Shaping an antibody against an ArsR-type protein from Gordonia

The target was an HTH arsR-type domain-containing protein from Gordonia, a member of a family of helix-turn-helix DNA-binding proteins. The binder was an antibody Fv. All structures and effects on binding described here were computed, and none was tested experimentally.

Target sequence: MSDFDADSWAARFTLLSDPTRLRLVAEMHAHPGSTVAELAAAIGITENAASQSIRALRDQGWVRSEKMGRMVHYEVVGDAIVHRILHDIIGVGHISPAHGHDHAHP

Starting antibody: VH: EVKLEESGGGLVQPGGSLKLSCAASGFTFSDYGMSWVRQTPDKRLELVAATAGKVSKSYYPDSVKGRFTISRDRAKNTLYLQMSSLKSEDTAMYYCTRSDPGSTDGEFYWGQGTLVTVSA VL: DIVMTQSQKFMSTSVGDRVTVTCKASQNVEDDLAWYQQKPGQSPKGLIYSATNRQSGVPDRFIGSGSGTDFTLTISNVQSGDLAEYFCQQYYDMPETFGAGTKLELK

Backbone model:
Amino acid sequence: MSDFDADSWAARFTLLSDPTRLRLVAEMHAHPGSTVAELAAAIGITENAASQSIRALRDQGWVRSEKMGRMVHYEVVGDAIVHRILHDIIGVGHISPAHGHDHAHP
Amino acid sequence: EVKLEESGGGLVQPGGSLKLSCAASGFTFSDYGMSWVRQTPDKRLELVAATAGKVSKSYYPDSVKGRFTISRDRAKNTLYLQMSSLKSEDTAMYYCTRSDPGSTDGEFYWGQGTLVTVSA
Amino acid sequence: DIVMTQSQKFMSTSVGDRVTVTCKASQNVEDDLAWYQQKPGQSPKGLIYSATNRQSGVPDRFIGSGSGTDFTLTISNVQSGDLAEYFCQQYYDMPETFGAGTKLELK
């Protein structure tokens, strides 16, 4: 792939290096079409903080939005590459220390 | 030219089901919110379902929530309304409409309608 | 729900006259208001969006005005083809809601 844009992808991944933005993306993936208020409540931050993080994610092509009535609804973009990346990242969150131990010793 | 063509209306008994279709052309279907609006015999207009264009969000008023489902097939540029548990109050002309989802002209479009009659 | 009120169910007019159709919202809808024309046996046709903007193909004798809660559709130089029912609609908040309509008739 002679036209791979490392600078563009580096900027996109820099946004995801923040735990709050990762939690927002994971919540949007699980609950497509959530509002700022719903996302803020789900991850335990203020609506202003959620709005600022979501704007950054949208500007770098991770999420999309649409107004319906007065409310804006957010969703992970439909891009196949973005979906593959996020699917793998979200799946990692199901690996926990508890499920890897078969030994029962007092 | 924006075109919306509804079909699937007819006569049905109370408790019955129907699925309405709306074939859309002349615009980028996936970019626009779409709605079903009905006109009752007294000429009143009311929203019965709306769905966003770009995100997976739909709205139903209480009068039809749980009984009606709006959906779209983006590959076929077709909007649907699945109606169940139909009542005599659901008798109306059903219109497919394109919402104003922030296009530069902001224009609203209506199909010609399909009649649903719910009668014993 | 936002209630849209068109206080006149019927209005009588003559060809060449000016007529004003009113629409009031129960709360502020900014300029998220549309007007539709419905002729007998036909579906509604978009006339005005964003309170004042004519849709493509609508004659300039149709003038929308107002903002907030009070809106008007003025039809100047009324023609026989304008004899129809006119509906306002707010799309500020869900559900979108409609006025009950005003039917324009010949005297």

The site comprised a strand from Arg64 to Met68, a loop at Gly69 and Arg70, and a strand from His73 to Glu75, with the loop residues Pro32 and Gly33 nearby. Target residues appear without a prefix, while H: and L: mark the antibody's heavy and light chains, each numbered sequentially rather than by an antibody convention.

In the starting design, CDR-H2 lay against the strands. H:Gly53, H:Lys54 and H:Val55 hydrogen-bonded through their backbones to Glu66, H:Lys54 also to Arg64, and H:Ser56 to Glu75. CDR-L3 met Met68 through Arg70. This design served as the first lead.

The first mutant combined H:Val55 to Tyr with L:Met94 to Pro. It was predicted to bind far less avidly than the current lead. H:Val55 had nestled among Arg64, Ser65, Glu66, His73 and Glu75, while L:Met94 had touched Met68 and Gly69. The mutant had no reliable modeled placement. Tyrosine may have been too bulky, or proline may have distorted CDR-L3.

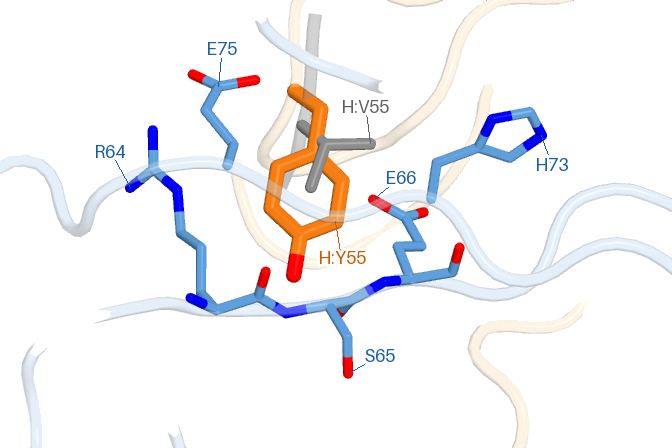
H:Val55 to Tyr overlaid on the earlier pose near Arg64, Glu66 and Glu75, with the old side chain gray, the new one orange and target residues blue. The close-ups each come from a single predicted structure, whose polar contacts are dashed; some don't hold up in repeat predictions, and the text doesn't count them.

Next came H:Ala52 to Phe, H:Gly53 to Phe, H:Val55 to Ile and H:Ser56 to Gly. With these, the target was expected to be held far more weakly. All sat in the CDR-H2 stretch that met Glu66 and Glu75, and no dependable complex emerged. Adjacent aromatic rings could have crowded the close backbone approach, and glycine gave up the serine hydroxyl, but the effects could not be separated.

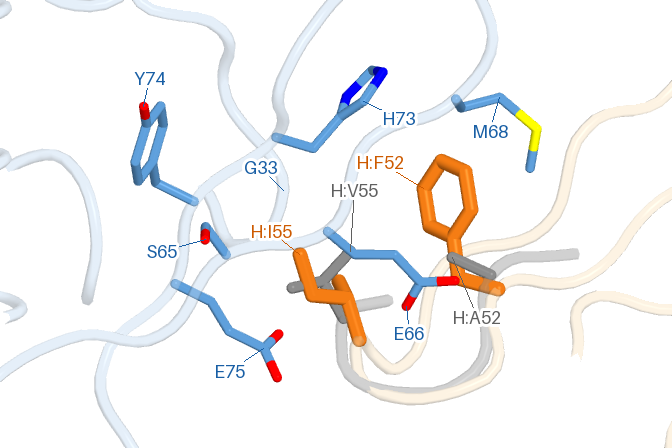
H:Val55 to Ile and H:Ala52 to Phe near Glu66, Met68 and His73.

After H:Ser56 to His, H:Lys57 to Tyr, L:Tyr92 to Asn and L:Glu96 to Ser, the predicted affinity was higher. H:His56 kept the hydrogen bonds to Glu75, and H:Tyr57 lay against Met68 and His73 as lysine had, while H:Ala50 newly reached Met68. L:Asn92 retained the backbone bond to Arg70 but lost tyrosine's packing there, and L:96 had no steady contact in either form. An aromatic ring plausibly suited the methionine and histidine, though no single mutation could be credited. All four were carried forward.

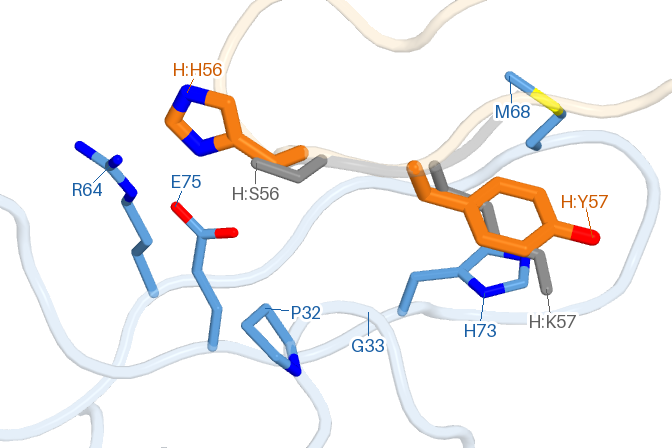
H:Ser56 to His and H:Lys57 to Tyr near Met68, His73 and Glu75.

The mutant with H:Gly33 to Tyr and H:His56 to Tyr was predicted to bind much less avidly than the current lead. H:Gly33, in CDR-H1, had only grazed Glu66, whereas H:His56 had bonded to Glu75. The new placement was uncertain. A ring may not have fitted where glycine stood, or tyrosine may have served Glu75 poorly.

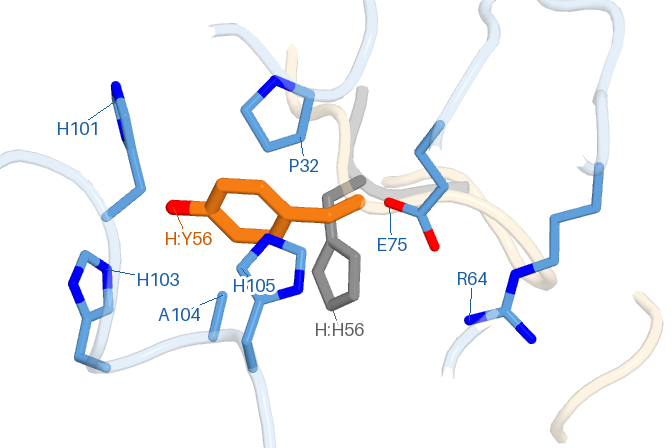
H:His56 to Tyr near Pro32, Arg64 and Glu75.

With H:Tyr32 to His and L:Asn92 to Lys, the target was expected to be held about equally tightly, and the lead stood. H:32 lost a faint touch on Glu66. L:Lys92 brought a positive charge near Lys67 but preserved the backbone bond to Arg70. Such a bond needs no particular side chain, which may explain the tolerance.

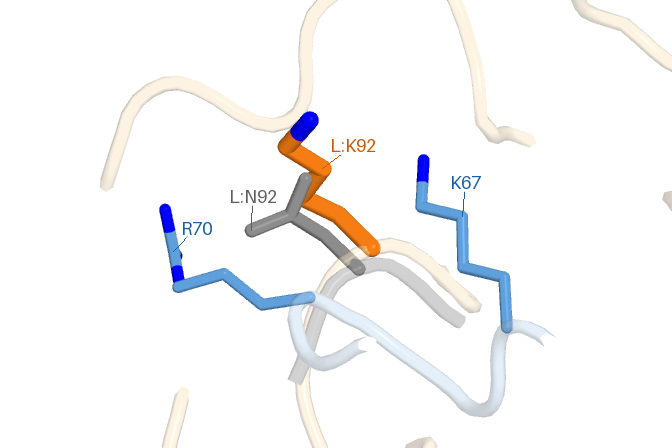
L:Asn92 to Lys near Lys67 and Arg70.

After H:Thr51 to Tyr, H:Tyr57 to Glu, H:Asp100 to Glu and L:Tyr91 to Arg, the computed affinity was far lower. H:Thr51, H:Asp100 and L:Tyr91 had merely skimmed Met68, Lys67 and Gly69, respectively, while H:Tyr57 had rested on Met68 and His73. The model could not settle on a complex. Replacing that ring with a carboxylate was one plausible cause among several.

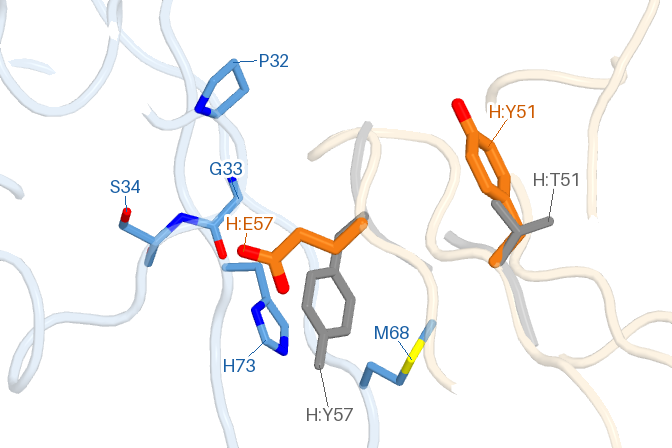
H:Tyr57 to Glu and H:Thr51 to Tyr overlaid on the earlier pose near Gly33, Met68 and His73.

The H:Tyr32 to Phe mutant was predicted to bind about as well as the current lead, which was retained. Removing the hydroxyl left this CDR-H1 residue without its marginal contact with Glu66. As with histidine, losing that contact appeared to matter little.

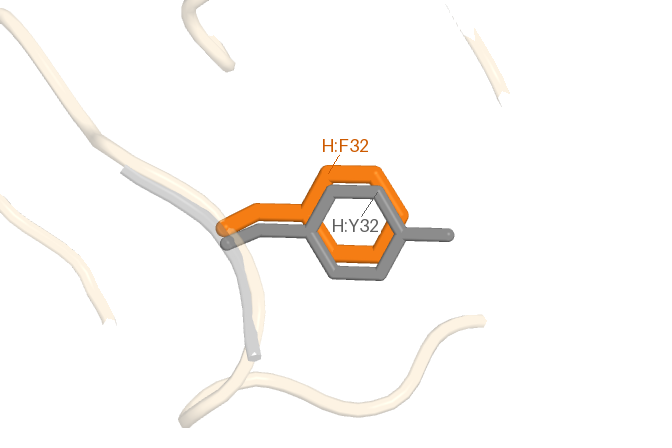
H:Tyr32 to Phe, with no target residue close enough to be drawn.

With H:Val55 to Asn and H:Tyr57 to Leu, the modeled hold on the target was far weaker. Both original residues had pressed against the strands, sharing His73, and the mutant found no convincing pose. Asparagine is near valine in size but polar, while leucine lacks tyrosine's flat face, so either could have spoiled the fit.

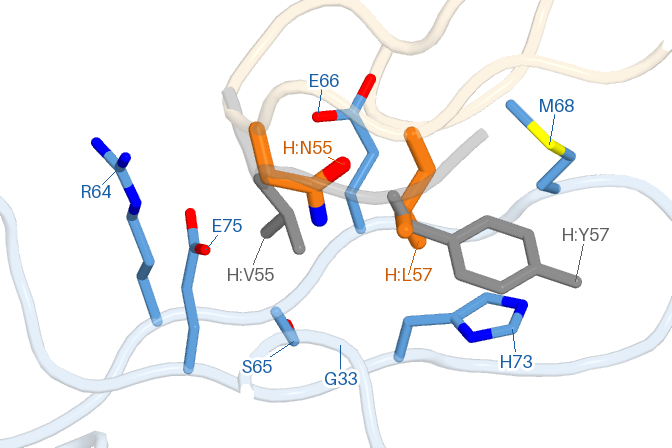
H:Val55 to Asn and H:Tyr57 to Leu near Glu66, Met68 and His73.

After H:Tyr57 to Asp alone, the predicted affinity was far lower. The ring's contact with Met68 and His73 gave way to a complex that could not be reliably placed. Here the position was isolated. Lysine and tyrosine both offer a long reach and nonpolar surface, whereas aspartate is short and costly to strip of water, which probably made it a poor neighbor for methionine.

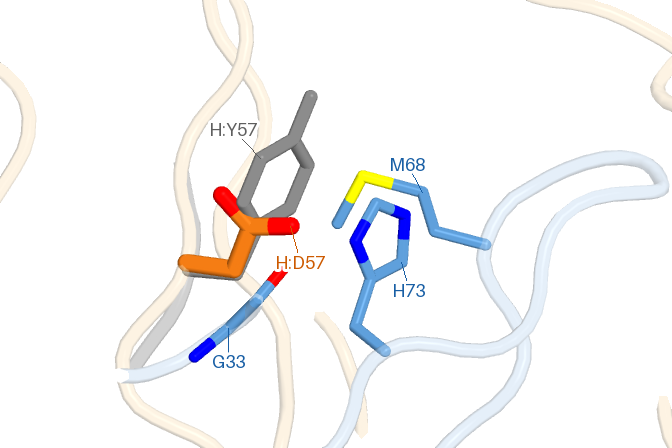
H:Tyr57 to Asp overlaid on the earlier pose near Gly33, Met68 and His73.

The L:Tyr91 to Ser mutant was expected to bind about as well as the current lead and was not kept. Tyrosine had brushed Gly69, and serine brushed both Gly69 and Arg70. Packing against Arg70 passed from L:Asp93 to L:Asn92, suggesting that CDR-L3 could adjust at little cost.

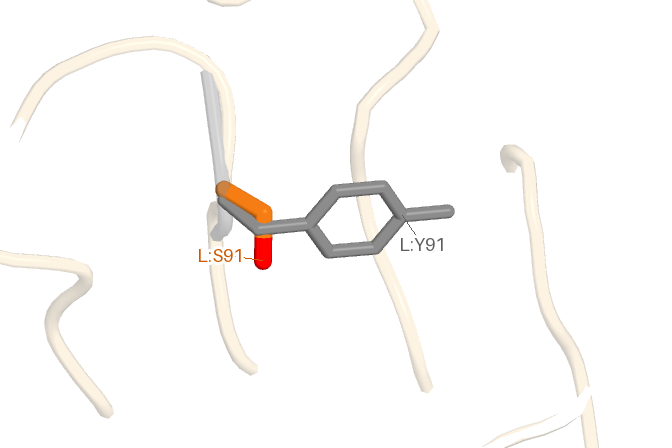
L:Tyr91 to Ser, with no target residue near enough to appear.

With H:Gly53 to Lys, H:Val55 to Pro, H:Tyr59 to Glu and L:Asp32 to Leu, the target was expected to be held much more weakly. H:Gly53 and H:Val55 had bonded to Glu66, while H:Tyr59 had lightly touched Met68 and L:Asp32, in CDR-L1, Lys67. No trustworthy pose remained. Proline lacks a backbone amide hydrogen and may have disrupted the bonding, although the other mutations could also have contributed.

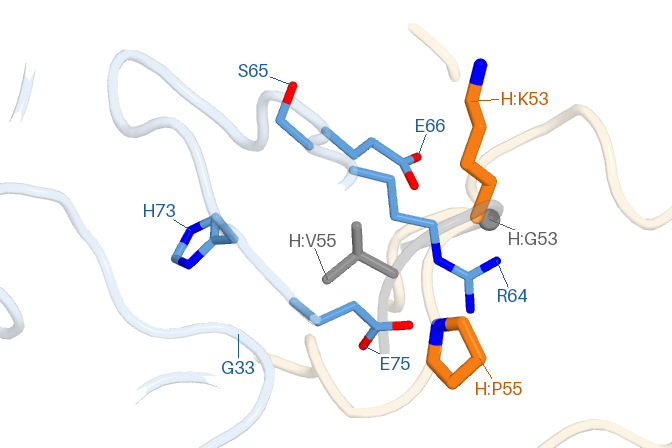
H:Val55 to Pro and H:Gly53 to Lys overlaid on the earlier pose near Arg64, Glu66 and Glu75.

After H:Ala52 to Val, H:His56 to Ala, H:Tyr57 to Glu and H:Tyr59 to Met, the modeled affinity was far lower. These CDR-H2 positions had faced Glu66, Met68, His73 and Glu75, and the mutant's placement was unresolved. Alanine could offer Glu75 no side-chain hydrogen bond, and H:57 was again acidic, echoing the aspartate result without proving the same cause.

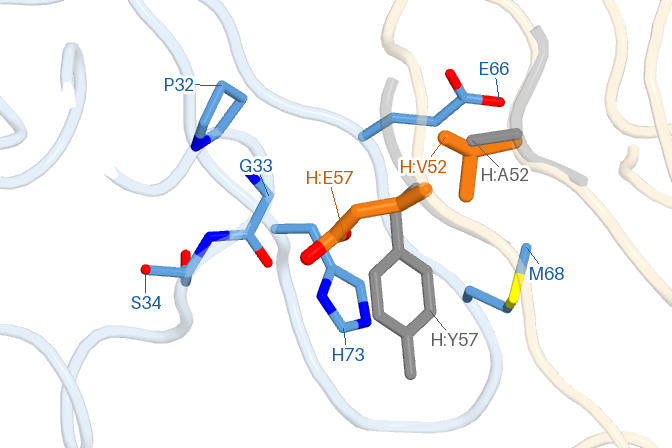
H:Tyr57 to Glu and H:Ala52 to Val overlaid on the earlier pose near Glu66, Met68 and His73.

The mutant with H:Ala52 to Asn and H:His56 to Arg was predicted to bind more avidly than the current lead. Alanine had touched only Glu66, but H:Asn52 also reached Met68 and hydrogen-bonded to the Lys67 backbone. H:Arg56 kept the backbone bond to Glu75 and added packing and a salt bridge there, despite nearing the like-charged Arg64. The pose shifted, bringing H:Tyr57 against Gly33. Either fuller packing or charge pairing could have driven the gain, and both mutations were carried forward.

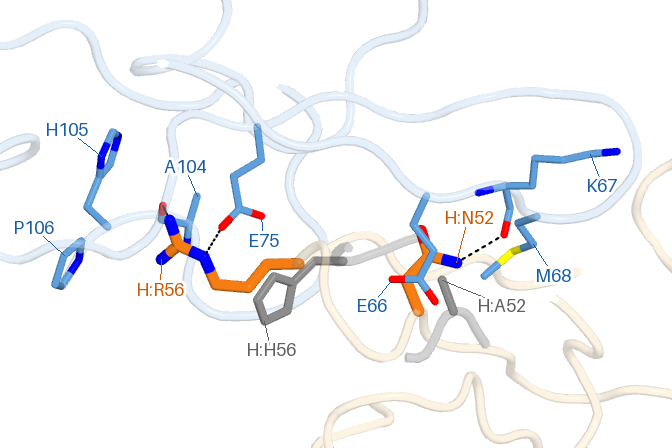
H:His56 to Arg and H:Ala52 to Asn near Glu66, Lys67, Met68 and Glu75.

With H:Asp100 to Ser, the target was expected to be held about equally tightly, so the lead was unchanged. This CDR-H3 aspartate now lay near the like-charged Glu66, while serine made no steady contact. Removing an apparent repulsion brought no clear benefit, perhaps because water already screened it.

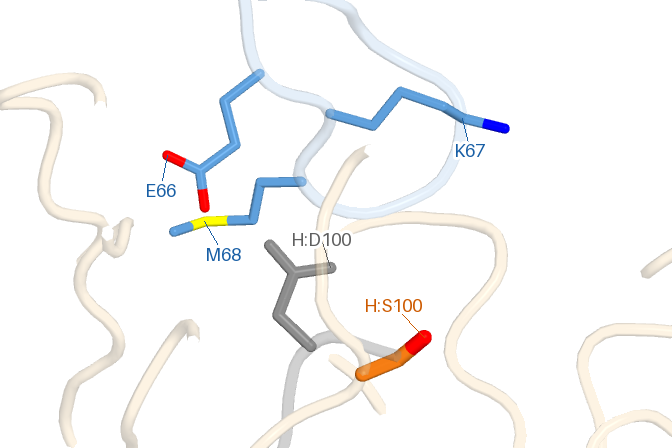
H:Asp100 to Ser near Glu66, Lys67 and Met68.

After H:Gly53 to Tyr, the computed affinity was far lower. The backbone bond to Glu66 survived, the ring added contact with that residue, and L:Met94 reached Gly69. However, the pose shifted and H:Asn52 lost its bond to Lys67. Glycine's small size or backbone freedom probably mattered more than the added surface, consistent with the earlier mutants containing phenylalanine or lysine here.

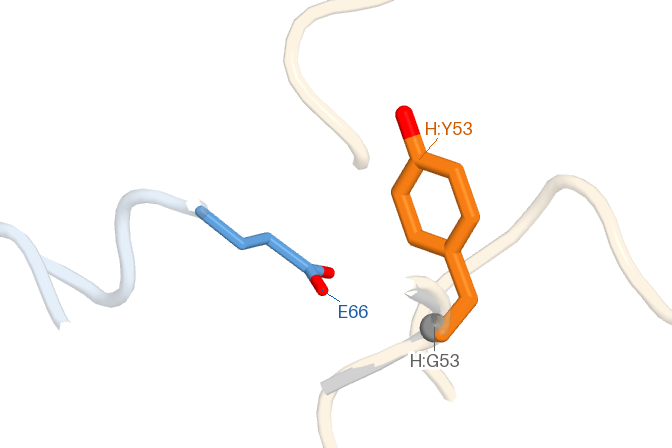
H:Gly53 to Tyr beside Glu66.

The H:Asn52 to Leu mutant was predicted to bind more avidly than the current lead. Leucine gave up the hydrogen bond to Lys67 but extended the packing from Glu66 and Met68 to His73. H:Tyr59 came against Met68, and H:Tyr57 left Gly33. Nonpolar contact around Met68 apparently outweighed the lost bond, which also suggested that losing it did not alone explain the H:Tyr53 result. The mutation was kept.

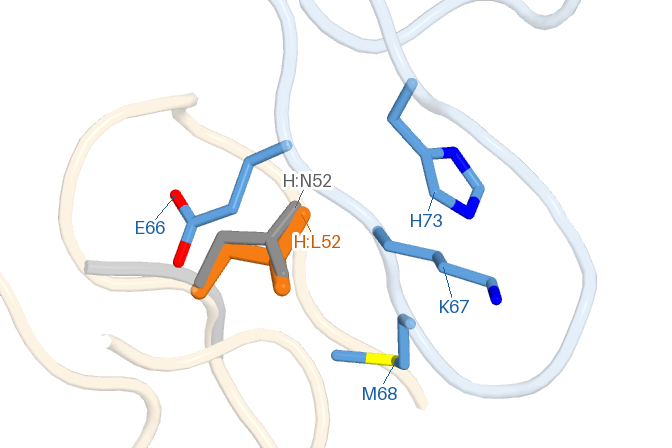
H:Asn52 to Leu near Glu66, Lys67, Met68 and His73.

This was the best design overall, differing from the start by H:Ala52 to Leu, H:Ser56 to Arg, H:Lys57 to Tyr, L:Tyr92 to Asn and L:Glu96 to Ser. It was predicted to bind far better than the start, with moderate confidence in its modeled interface.

Final antibody: VH: EVKLEESGGGLVQPGGSLKLSCAASGFTFSDYGMSWVRQTPDKRLELVAATLGKVRYSYYPDSVKGRFTISRDRAKNTLYLQMSSLKSEDTAMYYCTRSDPGSTDGEFYWGQGTLVTVSA VL: DIVMTQSQKFMSTSVGDRVTVTCKASQNVEDDLAWYQQKPGQSPKGLIYSATNRQSGVPDRFIGSGSGTDFTLTISNVQSGDLAEYFCQQYNDMPSTFGAGTKLELK

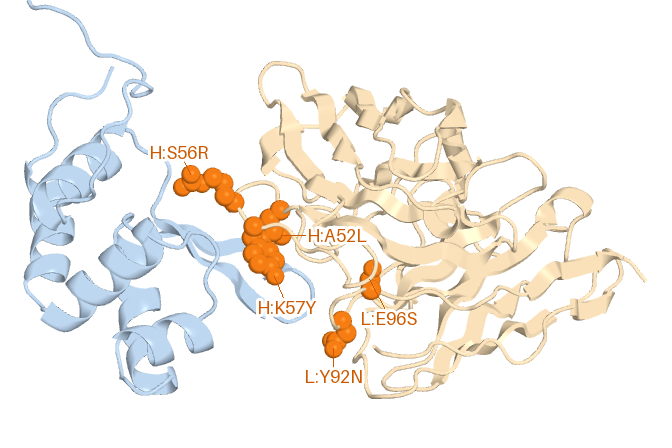
The whole final complex, with the target pale blue, the binder pale orange and side chains differing from the start as orange spheres.

The predictions favored a CDR-H2 backbone bonded closely to Arg64, Glu66 and Glu75, with glycine at H:53 and compact valine at H:55, although valine was only ever replaced alongside other mutations. They favored nonpolar surface around Met68 and His73, centered on H:Leu52 and H:Tyr57, with H:Ala50, H:Tyr59 and L:Met94 adding to the cover of Met68. Glu75 appeared to suit a hydrogen-bond donor at H:56, arginine in the best design. Arg70 was held by the L:92 backbone and a salt bridge from L:Asp93, while substitutions at H:32, H:100 and L:91 could be made with little effect. The clearest things to avoid in the models were a bulky residue at H:53 and an acidic one at H:57.